Researcher: The target is a HIRAN domain-containing protein from a viral metagenome.

Target sequence: MTDWVRVHGFHYNTYVQNFPVTSFLLAGVSNYKETIESIKIDDILEMEYEPLNLYDKNAIVIKRNSEICGYVPKDTMEKIVSFVPCRVKVIDKRLIKNGIYSLRVDIIL

Starting minibinder: GPSEEDLRALDTAANLTARRLIKEEVERRGLKLSREELAEVLFNGINMYVARFMEALDRVLKRAAQ

Co-folded model of the target and the binder:
Amino acid sequence: MTDWVRVHGFHYNTYVQNFPVTSFLLAGVSNYKETIESIKIDDILEMEYEPLNLYDKNAIVIKRNSEICGYVPKDTMEKIVSFVPCRVKVIDKRLIKNGIYSLRVDIIL
Amino acid sequence: GPSEEDLRALDTAANLTARRLIKEEVERRGLKLSREELAEVLFNGINMYVARFMEALDRVLKRAAQ
């Protein structure tokens, strides 16, 4: 039975071995420019569910304290659900174009 | 019955419990796992534990509500 798994919006198949990921690029970074500007390599961020999200009750948000940095990409969420909640470490930050960065994090196991 | 918030709290508590127990045993036994190997063990072990716990709990709660 998987009803409680559907509360988180992802199905986990317990009959096969899963191969998670431990690193990913944040989605939605461009919406949080001021916060992202101040983030540095090795900063520790929090990864947690955002159940009050108006668009996706299963959204997984990346935050520094109360400031949103971005989200776990939709195609990555199922590969990291067992690690939520946890801390993540910024391992790469690159300027893509004026004022827009990409940010990559490692899950802290 | 329990609210959606309660179910999320129970799922999280079970997750963190399984995570701690697996990490502690791996460390206590001195198992030399790469980051990828540890992630695979944790992901699958946590998911199995939480799924079985929540399924067992759900069955009991449904029976009690009859």
């Amino acid at each position: 039975m998987t009803d409680w798994v559907r509360v988180h919006g992802f199905h986990y198949n317990t009959y096969v071995q899963n191969f998670p990921v431990t690193s990913f690029l944040l989605a939605g970074v461009s919406n949080y420019k001021e916060t992202i500007e101040s983030i540095k390599i090795d900063d520790i961020l929090e990864m947690e569910y955002e159940p009050l999200n108006l668009y996706d009750k299963n959204a997984i948000v990346i935050k520094r304290n109360s400031e949103i940095c971005g989200y776990v990409p939709k195609d990555t969420m199922e590969k990291i659900v067992s690690f939520v909640p946890c801390r993540v470490k910024v391992i790469d930050k690159r300027l893509i174009k004026n004022g827009i960065y990409s940010l990559r994090v490692d899950i802290i196991l | 019955g329990p609210s959606e918030e309660d179910l999320r709290a129970l799922d999280t508590a079970a997750n963190l419990t399984a995570r701690r127990l697996i990490k502690e045993e791996v460390e206590r036994r001195g198992l030399k796992l790469s980051r990828e190997e540890l992630a695979e063990v944790l992901f699958n072990g946590i998911n199995m534990y939480v799924a079985r716990f929540m399924e067992a709990l759900d069955r009991v709660l449904k029976r009690a509500a009859q």

Modeller: Every structure and change in binding here is computed, not measured.

Researcher: Predict what the binder edit A39→G does to target engagement.

Modeller: Probably weaker engagement. A39, in the binder's second helix, rests against the target's L109, whereas glycine only grazes it and nearby P20, T22 and F83. Losing the methyl group likely costs both packing and helix stability. The starting design remains the current lead.

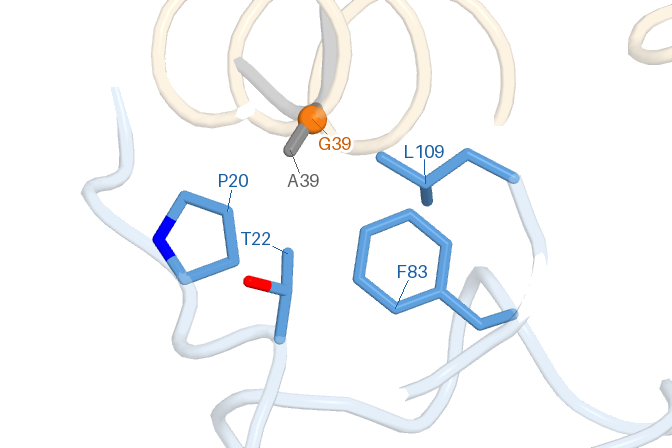
A39→G near target P20, T22, F83 and L109, with the old side chain gray, the new one orange and target residues blue. These views use one predicted model apiece and draw its polar contacts as dashes; the text follows the consensus of the predictions, so the two can differ.

Researcher: Do L16→F, L38→I and L42→A together enhance binding?

Modeller: No, predicted binding falls sharply. L16 in the first helix touched the target's P85, while L38 and L42 in the second met its L109. The variant has no reliable placement, so I can't describe new contacts or single out an edit.

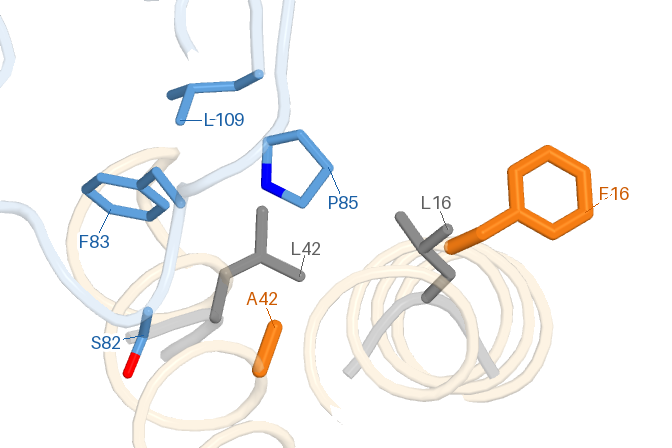
L16→F and L42→A laid onto the earlier pose, near target S82, F83, P85 and L109.

Researcher: With N15→Q, R35→H and N44→F, would you call it a stronger or weaker binder?

Modeller: Much weaker, by prediction, and the binder shifts. Q15 loses the hydrogen bond to the target's S82 backbone, and F44 trades bonds to target N18 for packing on F19 and P20. H35 keeps a bond to the target's I107 backbone and adds one to D106, but loses those to T22. Several polar anchors go at once.

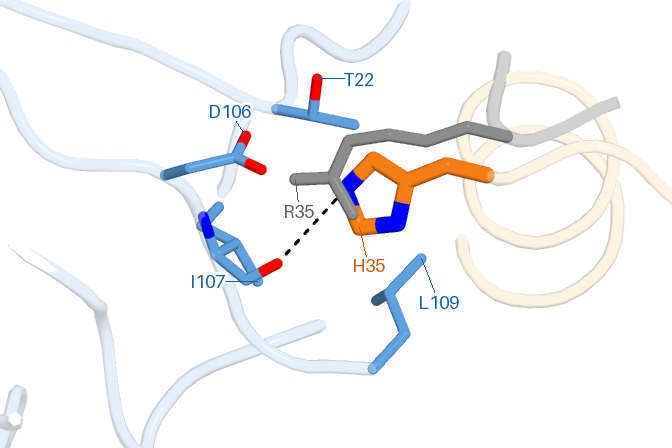
R35→H beside target T22, D106, I107 and L109.

Researcher: I'm curious whether L16→I, K23→Q and A51→L hold the target more firmly than the current lead does.

Modeller: No, far less firmly in the model. I16 still meets the target's P85, but the shorter Q23 loses lysine's hydrogen bond to the target's L109 backbone. L51 lies against target Y15 instead of W4. Either change could contribute.

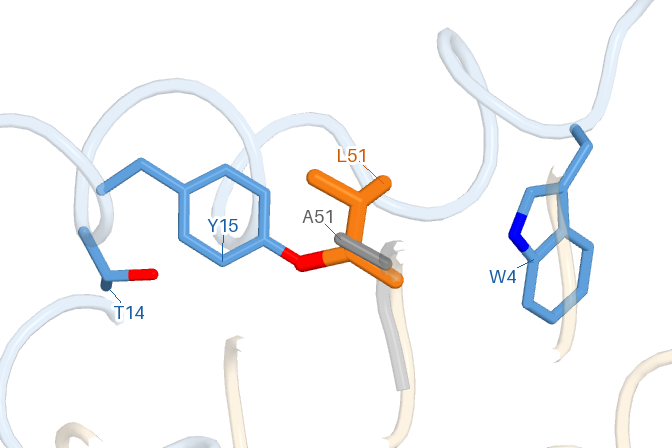
A51→L with target W4, T14 and Y15.

Researcher: What do you predict for A51→P?

Modeller: Probably weaker engagement. The contact moves from the target's W4 to its Y12. Proline lacks the backbone hydrogen a helix needs, so it may distort the second helix, where binder R35 and E40 also lose contacts.

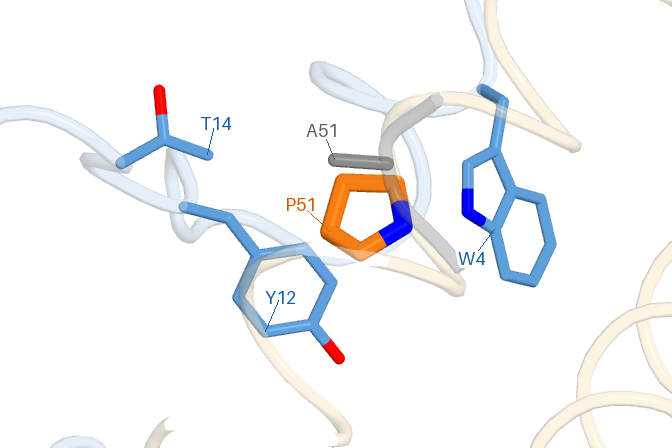
A51→P with target W4, Y12 and T14.

Researcher: Does combining F43→L, V50→I and E55→Y improve binding?

Modeller: No, it is expected to reduce binding greatly. The binder's F43 nestles among the target's Y12, N18, P20 and helical stretch K79 to F83, while leucine reaches only Q17, P20 and F83. I50 picks up target Y12, and Y55 finds no lasting partner. I suspect the missing ring, though it isn't isolated here.

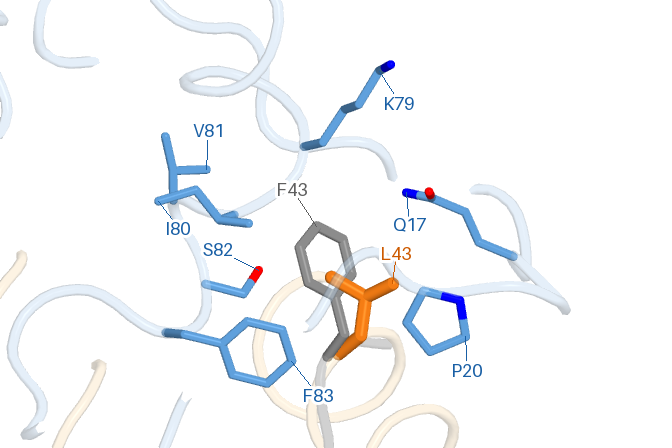
F43→L among target Q17, P20 and K79 to F83.

Researcher: Would L38→V make a stronger or weaker binder?

Modeller: Neither; the prediction is comparable. The smaller valine still touches the target's L109, which may be enough, although binder K23 and R35 each lose a hydrogen bond. The current lead keeps leucine.

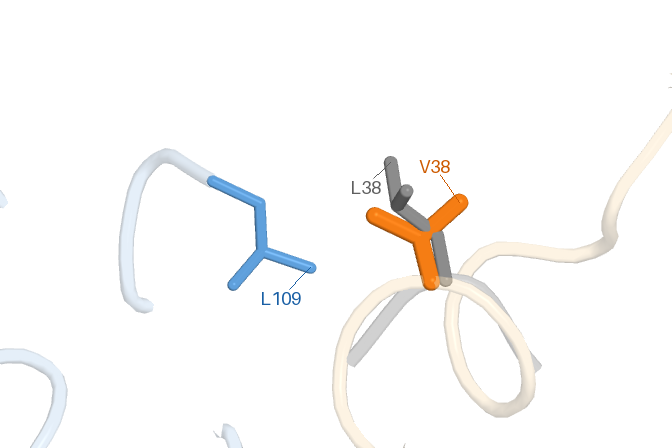
L38→V beside target L109.

Researcher: Is the target bound more firmly with T12→A, F43→M and E55→L?

Modeller: No, the modelled hold is much looser. A12 keeps the contact with target P85, and L55 gains one with V7. M43 touches the target's Q17, P20, S82 and F83 but gives up Y12, N18 and K79 to V81. A flexible chain may fill this site less well than a flat ring, although the other edits cloud that reading.

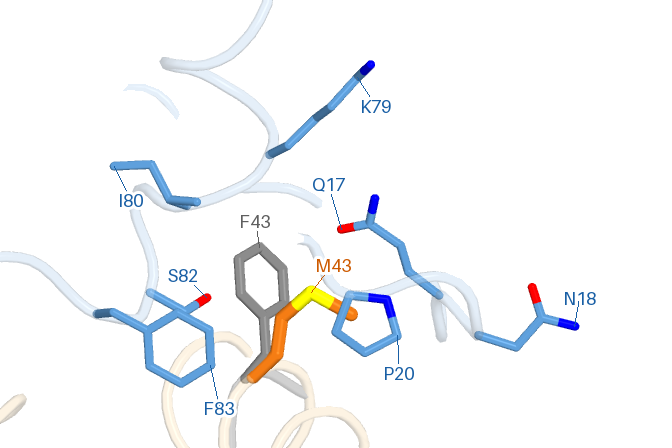
F43→M among target Q17, N18, P20, K79, I80, S82 and F83.

Researcher: Predict the consequence of E40→D.

Modeller: Engagement probably weakens. Glutamate hydrogen-bonds to the target's Q17 and lies along Q17 and F19. Aspartate, one carbon shorter, bonds to target Y15 instead and loses that packing. The charge is unchanged, so reach and nonpolar surface seem to matter on this loop.

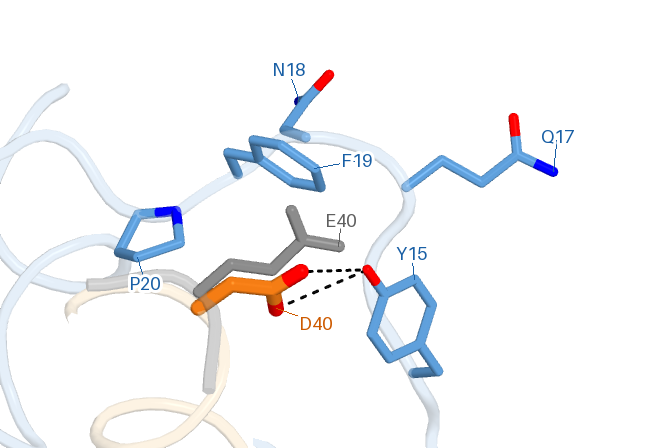
E40→D beside target Y15 and Q17 to P20.

Researcher: Does N44→L enhance binding?

Modeller: No, it lowers predicted binding. The binder's asparagine hydrogen-bonds to both the backbone and side chain of target N18. Leucine is similar in size but can make neither bond and hardly reaches N18, suggesting that this spot needs a polar partner.

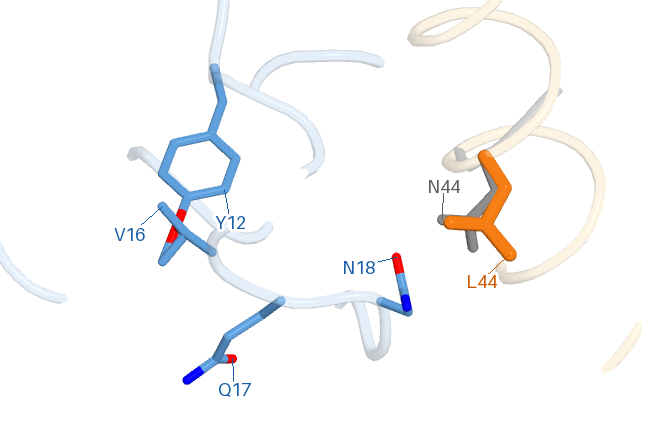
N44→L near target Y12, V16, Q17 and N18.

Researcher: Stronger or weaker with F43→Y?

Modeller: Weaker, according to the prediction. Tyrosine keeps the target's P20 and K79 to F83, and adds hydrogen bonds to its E78 backbone and S82. However, it loses target Y12 and N18. Accommodating the hydroxyl may displace the ring at a cost the new bonds don't repay.

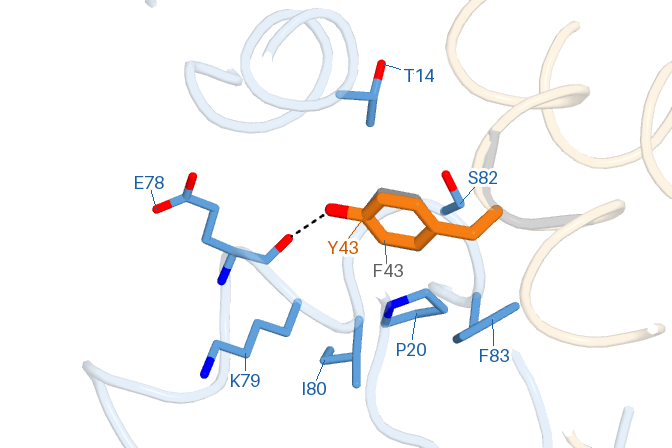
F43→Y among target P20, E78, K79, I80, S82 and F83.

Researcher: I'd like to know whether N15→M tightens the hold.

Modeller: No, it is predicted to loosen drastically, with no dependable bound arrangement. N15 hydrogen-bonds from the binder's first helix to the target's S82 backbone. Methionine can't replace that bond, which may help position the whole binder.

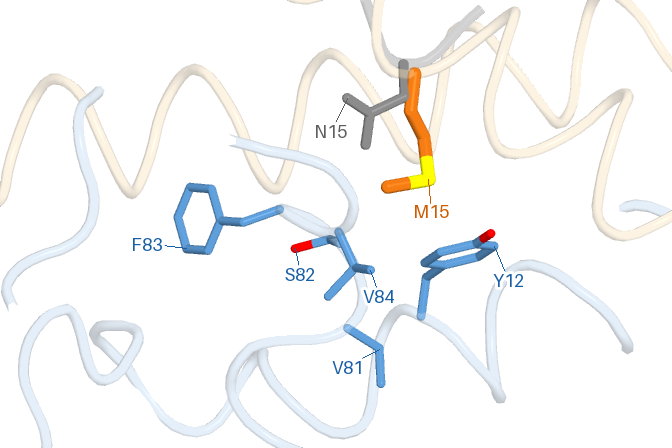
N15→M near target Y12 and V81 to V84.

Researcher: How would L16→V, L42→M and V50→I affect engagement?

Modeller: It would probably be far weaker. V16 loses contact with the target's P85, while M42 stays on its L109 and I50 reaches its Y12. Binder R19, F43 and N44 also lose contacts, so the disturbance spreads, and I can't assign it to one edit.

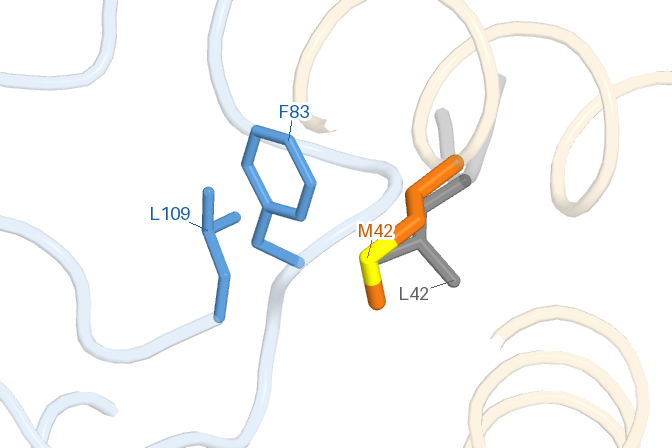
L42→M beside target F83 and L109.

Researcher: Does E55→A improve binding?

Modeller: No, predicted binding is essentially unaltered. E55 only brushes the target's W4, and alanine has no consistent contact, so there was apparently little to lose. The starting design is still the current lead.

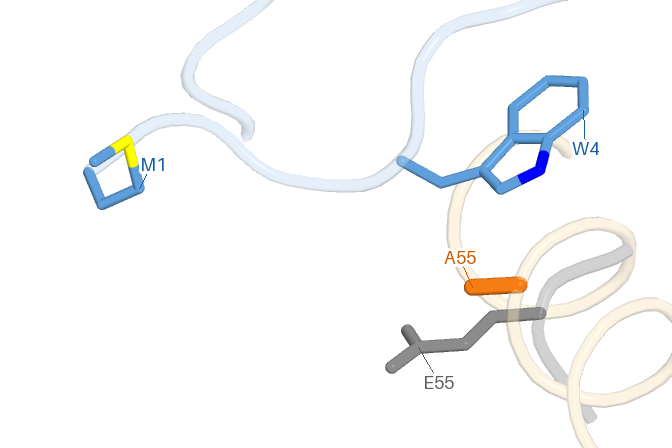
E55→A near target M1 and W4.

Researcher: Would E40→Q, N44→E and M54→F give a stronger or weaker binder?

Modeller: A weaker one, in the model. Q40 leaves the target's Q17 and F19 for P20, E44 loses the bonds to target N18, and F54 moves from target W4 to D3. Binder F43 also slips off the target's Y12, I80 and V81. Together, the edits seem to unsettle the middle of the interface.

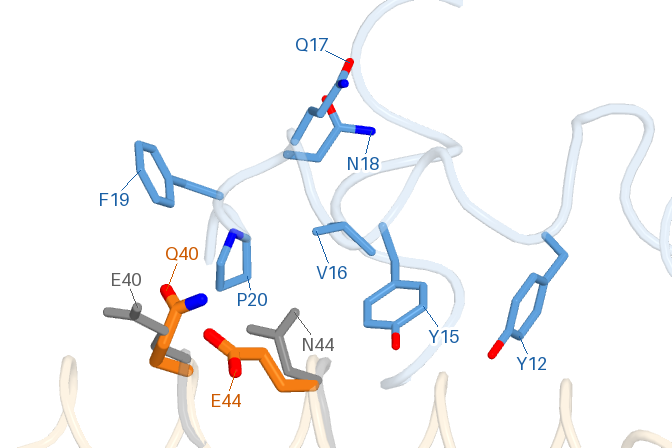
E40→Q and N44→E beside target Y12 and Y15 to P20.

Researcher: Do E40→A, A51→V and E55→S leave the target more firmly bound?

Modeller: No, less firmly, as computed. A40 gives up the target's Q17 and F19, V51 moves from target W4 to Y12, and S55 has no stable partner. Alanine may be too short to cover the loop, but the edit at 51 could matter too.

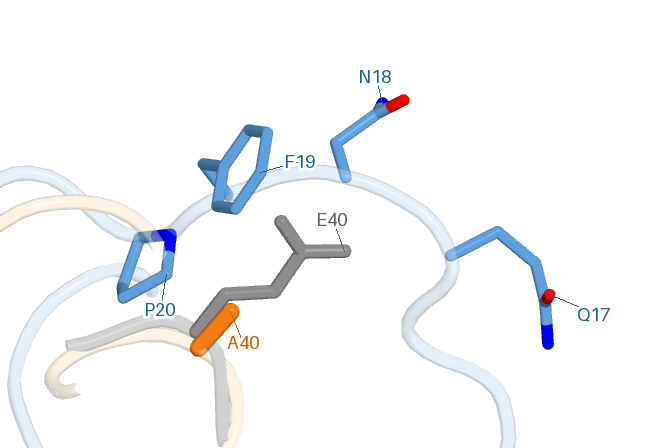
E40→A beside target Q17 to P20.

Researcher: Predict the effect of E40→L, N47→T and M48→Q.

Modeller: Probably stronger engagement. L40 gives up the hydrogen bond but still covers the target's Q17 and F19, now with a nonpolar side chain suited to an aromatic neighbour. T47 keeps target Y12 and adds a hydrogen bond to S82. Q48 stays against target T14 and bonds to its backbone. Any of these could help, and all three carry forward as the current lead.

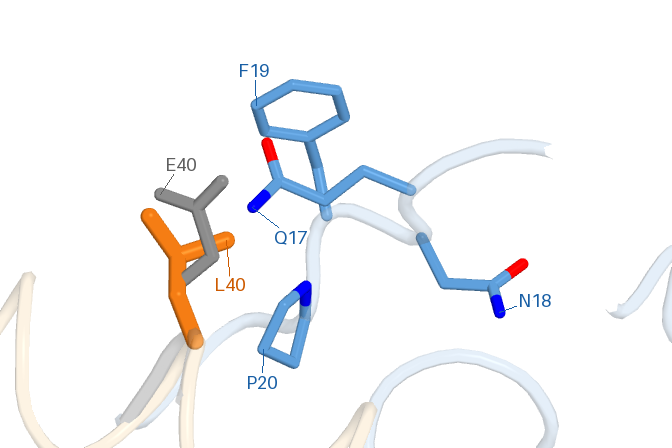
E40→L beside target Q17 to P20.

Researcher: Does A39→G enhance binding in this background?

Modeller: No, it cuts predicted binding severely. Glycine again loses the snug contact with target L109, and this time the binder shifts. Its R35 gains a salt bridge to target D106 but loses the T22 backbone bond, while its F43 leaves target K79 and I80. Alanine's methyl may help seat the helix, and it stays.

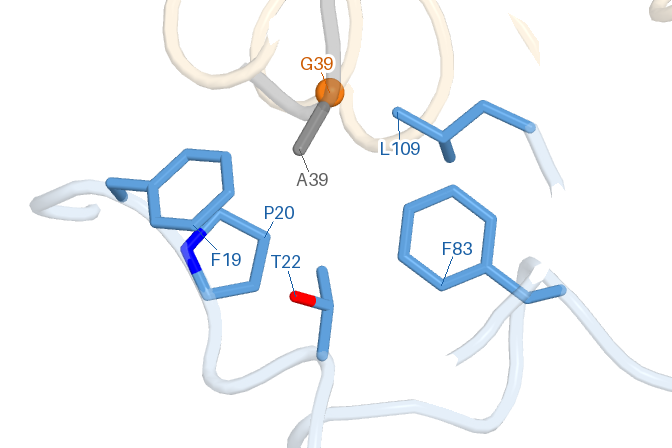
A39→G near target F19, P20, T22, F83 and L109.

Researcher: If L40→I is made, is the binder stronger or weaker?

Modeller: Stronger, by prediction, and it becomes the current lead. Isoleucine meets the same target residues, Q17 and F19, and binder R52 gains a salt bridge to target D3. Branching nearer the backbone may fit this loop better, but the local contacts don't explain the gain.

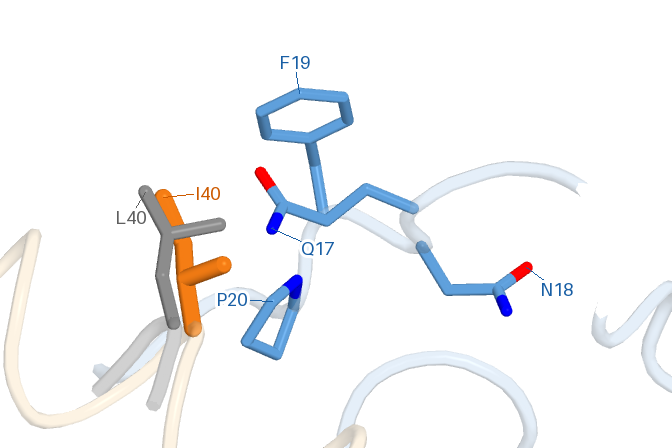
L40→I beside target Q17 to P20.

Researcher: Which design is best overall?

Modeller: That one, carrying E40→I, N47→T and M48→Q relative to the start. It has better predicted binding and a confidently modelled interface.

Final sequence: GPSEEDLRALDTAANLTARRLIKEEVERRGLKLSREELAIVLFNGITQYVARFMEALDRVLKRAAQ

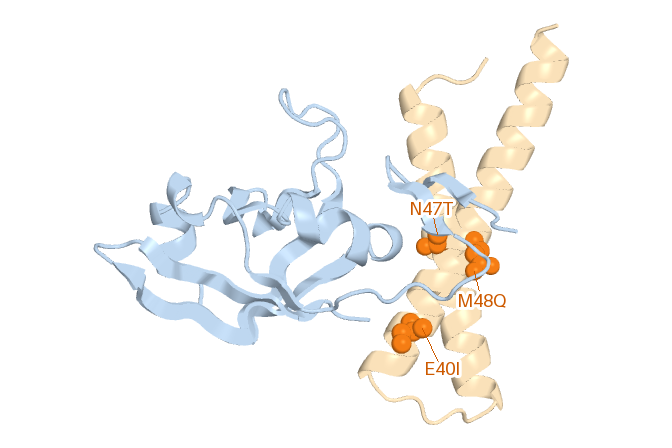
The final complex, with the target pale blue, the binder pale orange and side chains that differ from the start as orange spheres.

Researcher: What does this target want from a binder?

Modeller: The predictions favor phenylalanine at binder position 43, between the target's P20 loop and its K79 to F83 helix. They favor asparagines at 15 and 44, bonding to the target's S82 backbone and N18, and a branched nonpolar residue at 40, preferably isoleucine, against its Q17 and F19. Polar T47 and Q48 suit target S82 and T14, though their support comes only from a combined design.

Around the target's L109, the favored arrangement has alanine at binder 39, nonpolar side chains at 38 and 42, and hydrogen bonds from K23 and R35 to nearby target backbone. Position 38 tolerates valine and 55 tolerates alanine. The predictions argue against glycine at 39, proline at 51, aspartate at 40, tyrosine at 43, and nonpolar replacements for the asparagines at 15 and 44.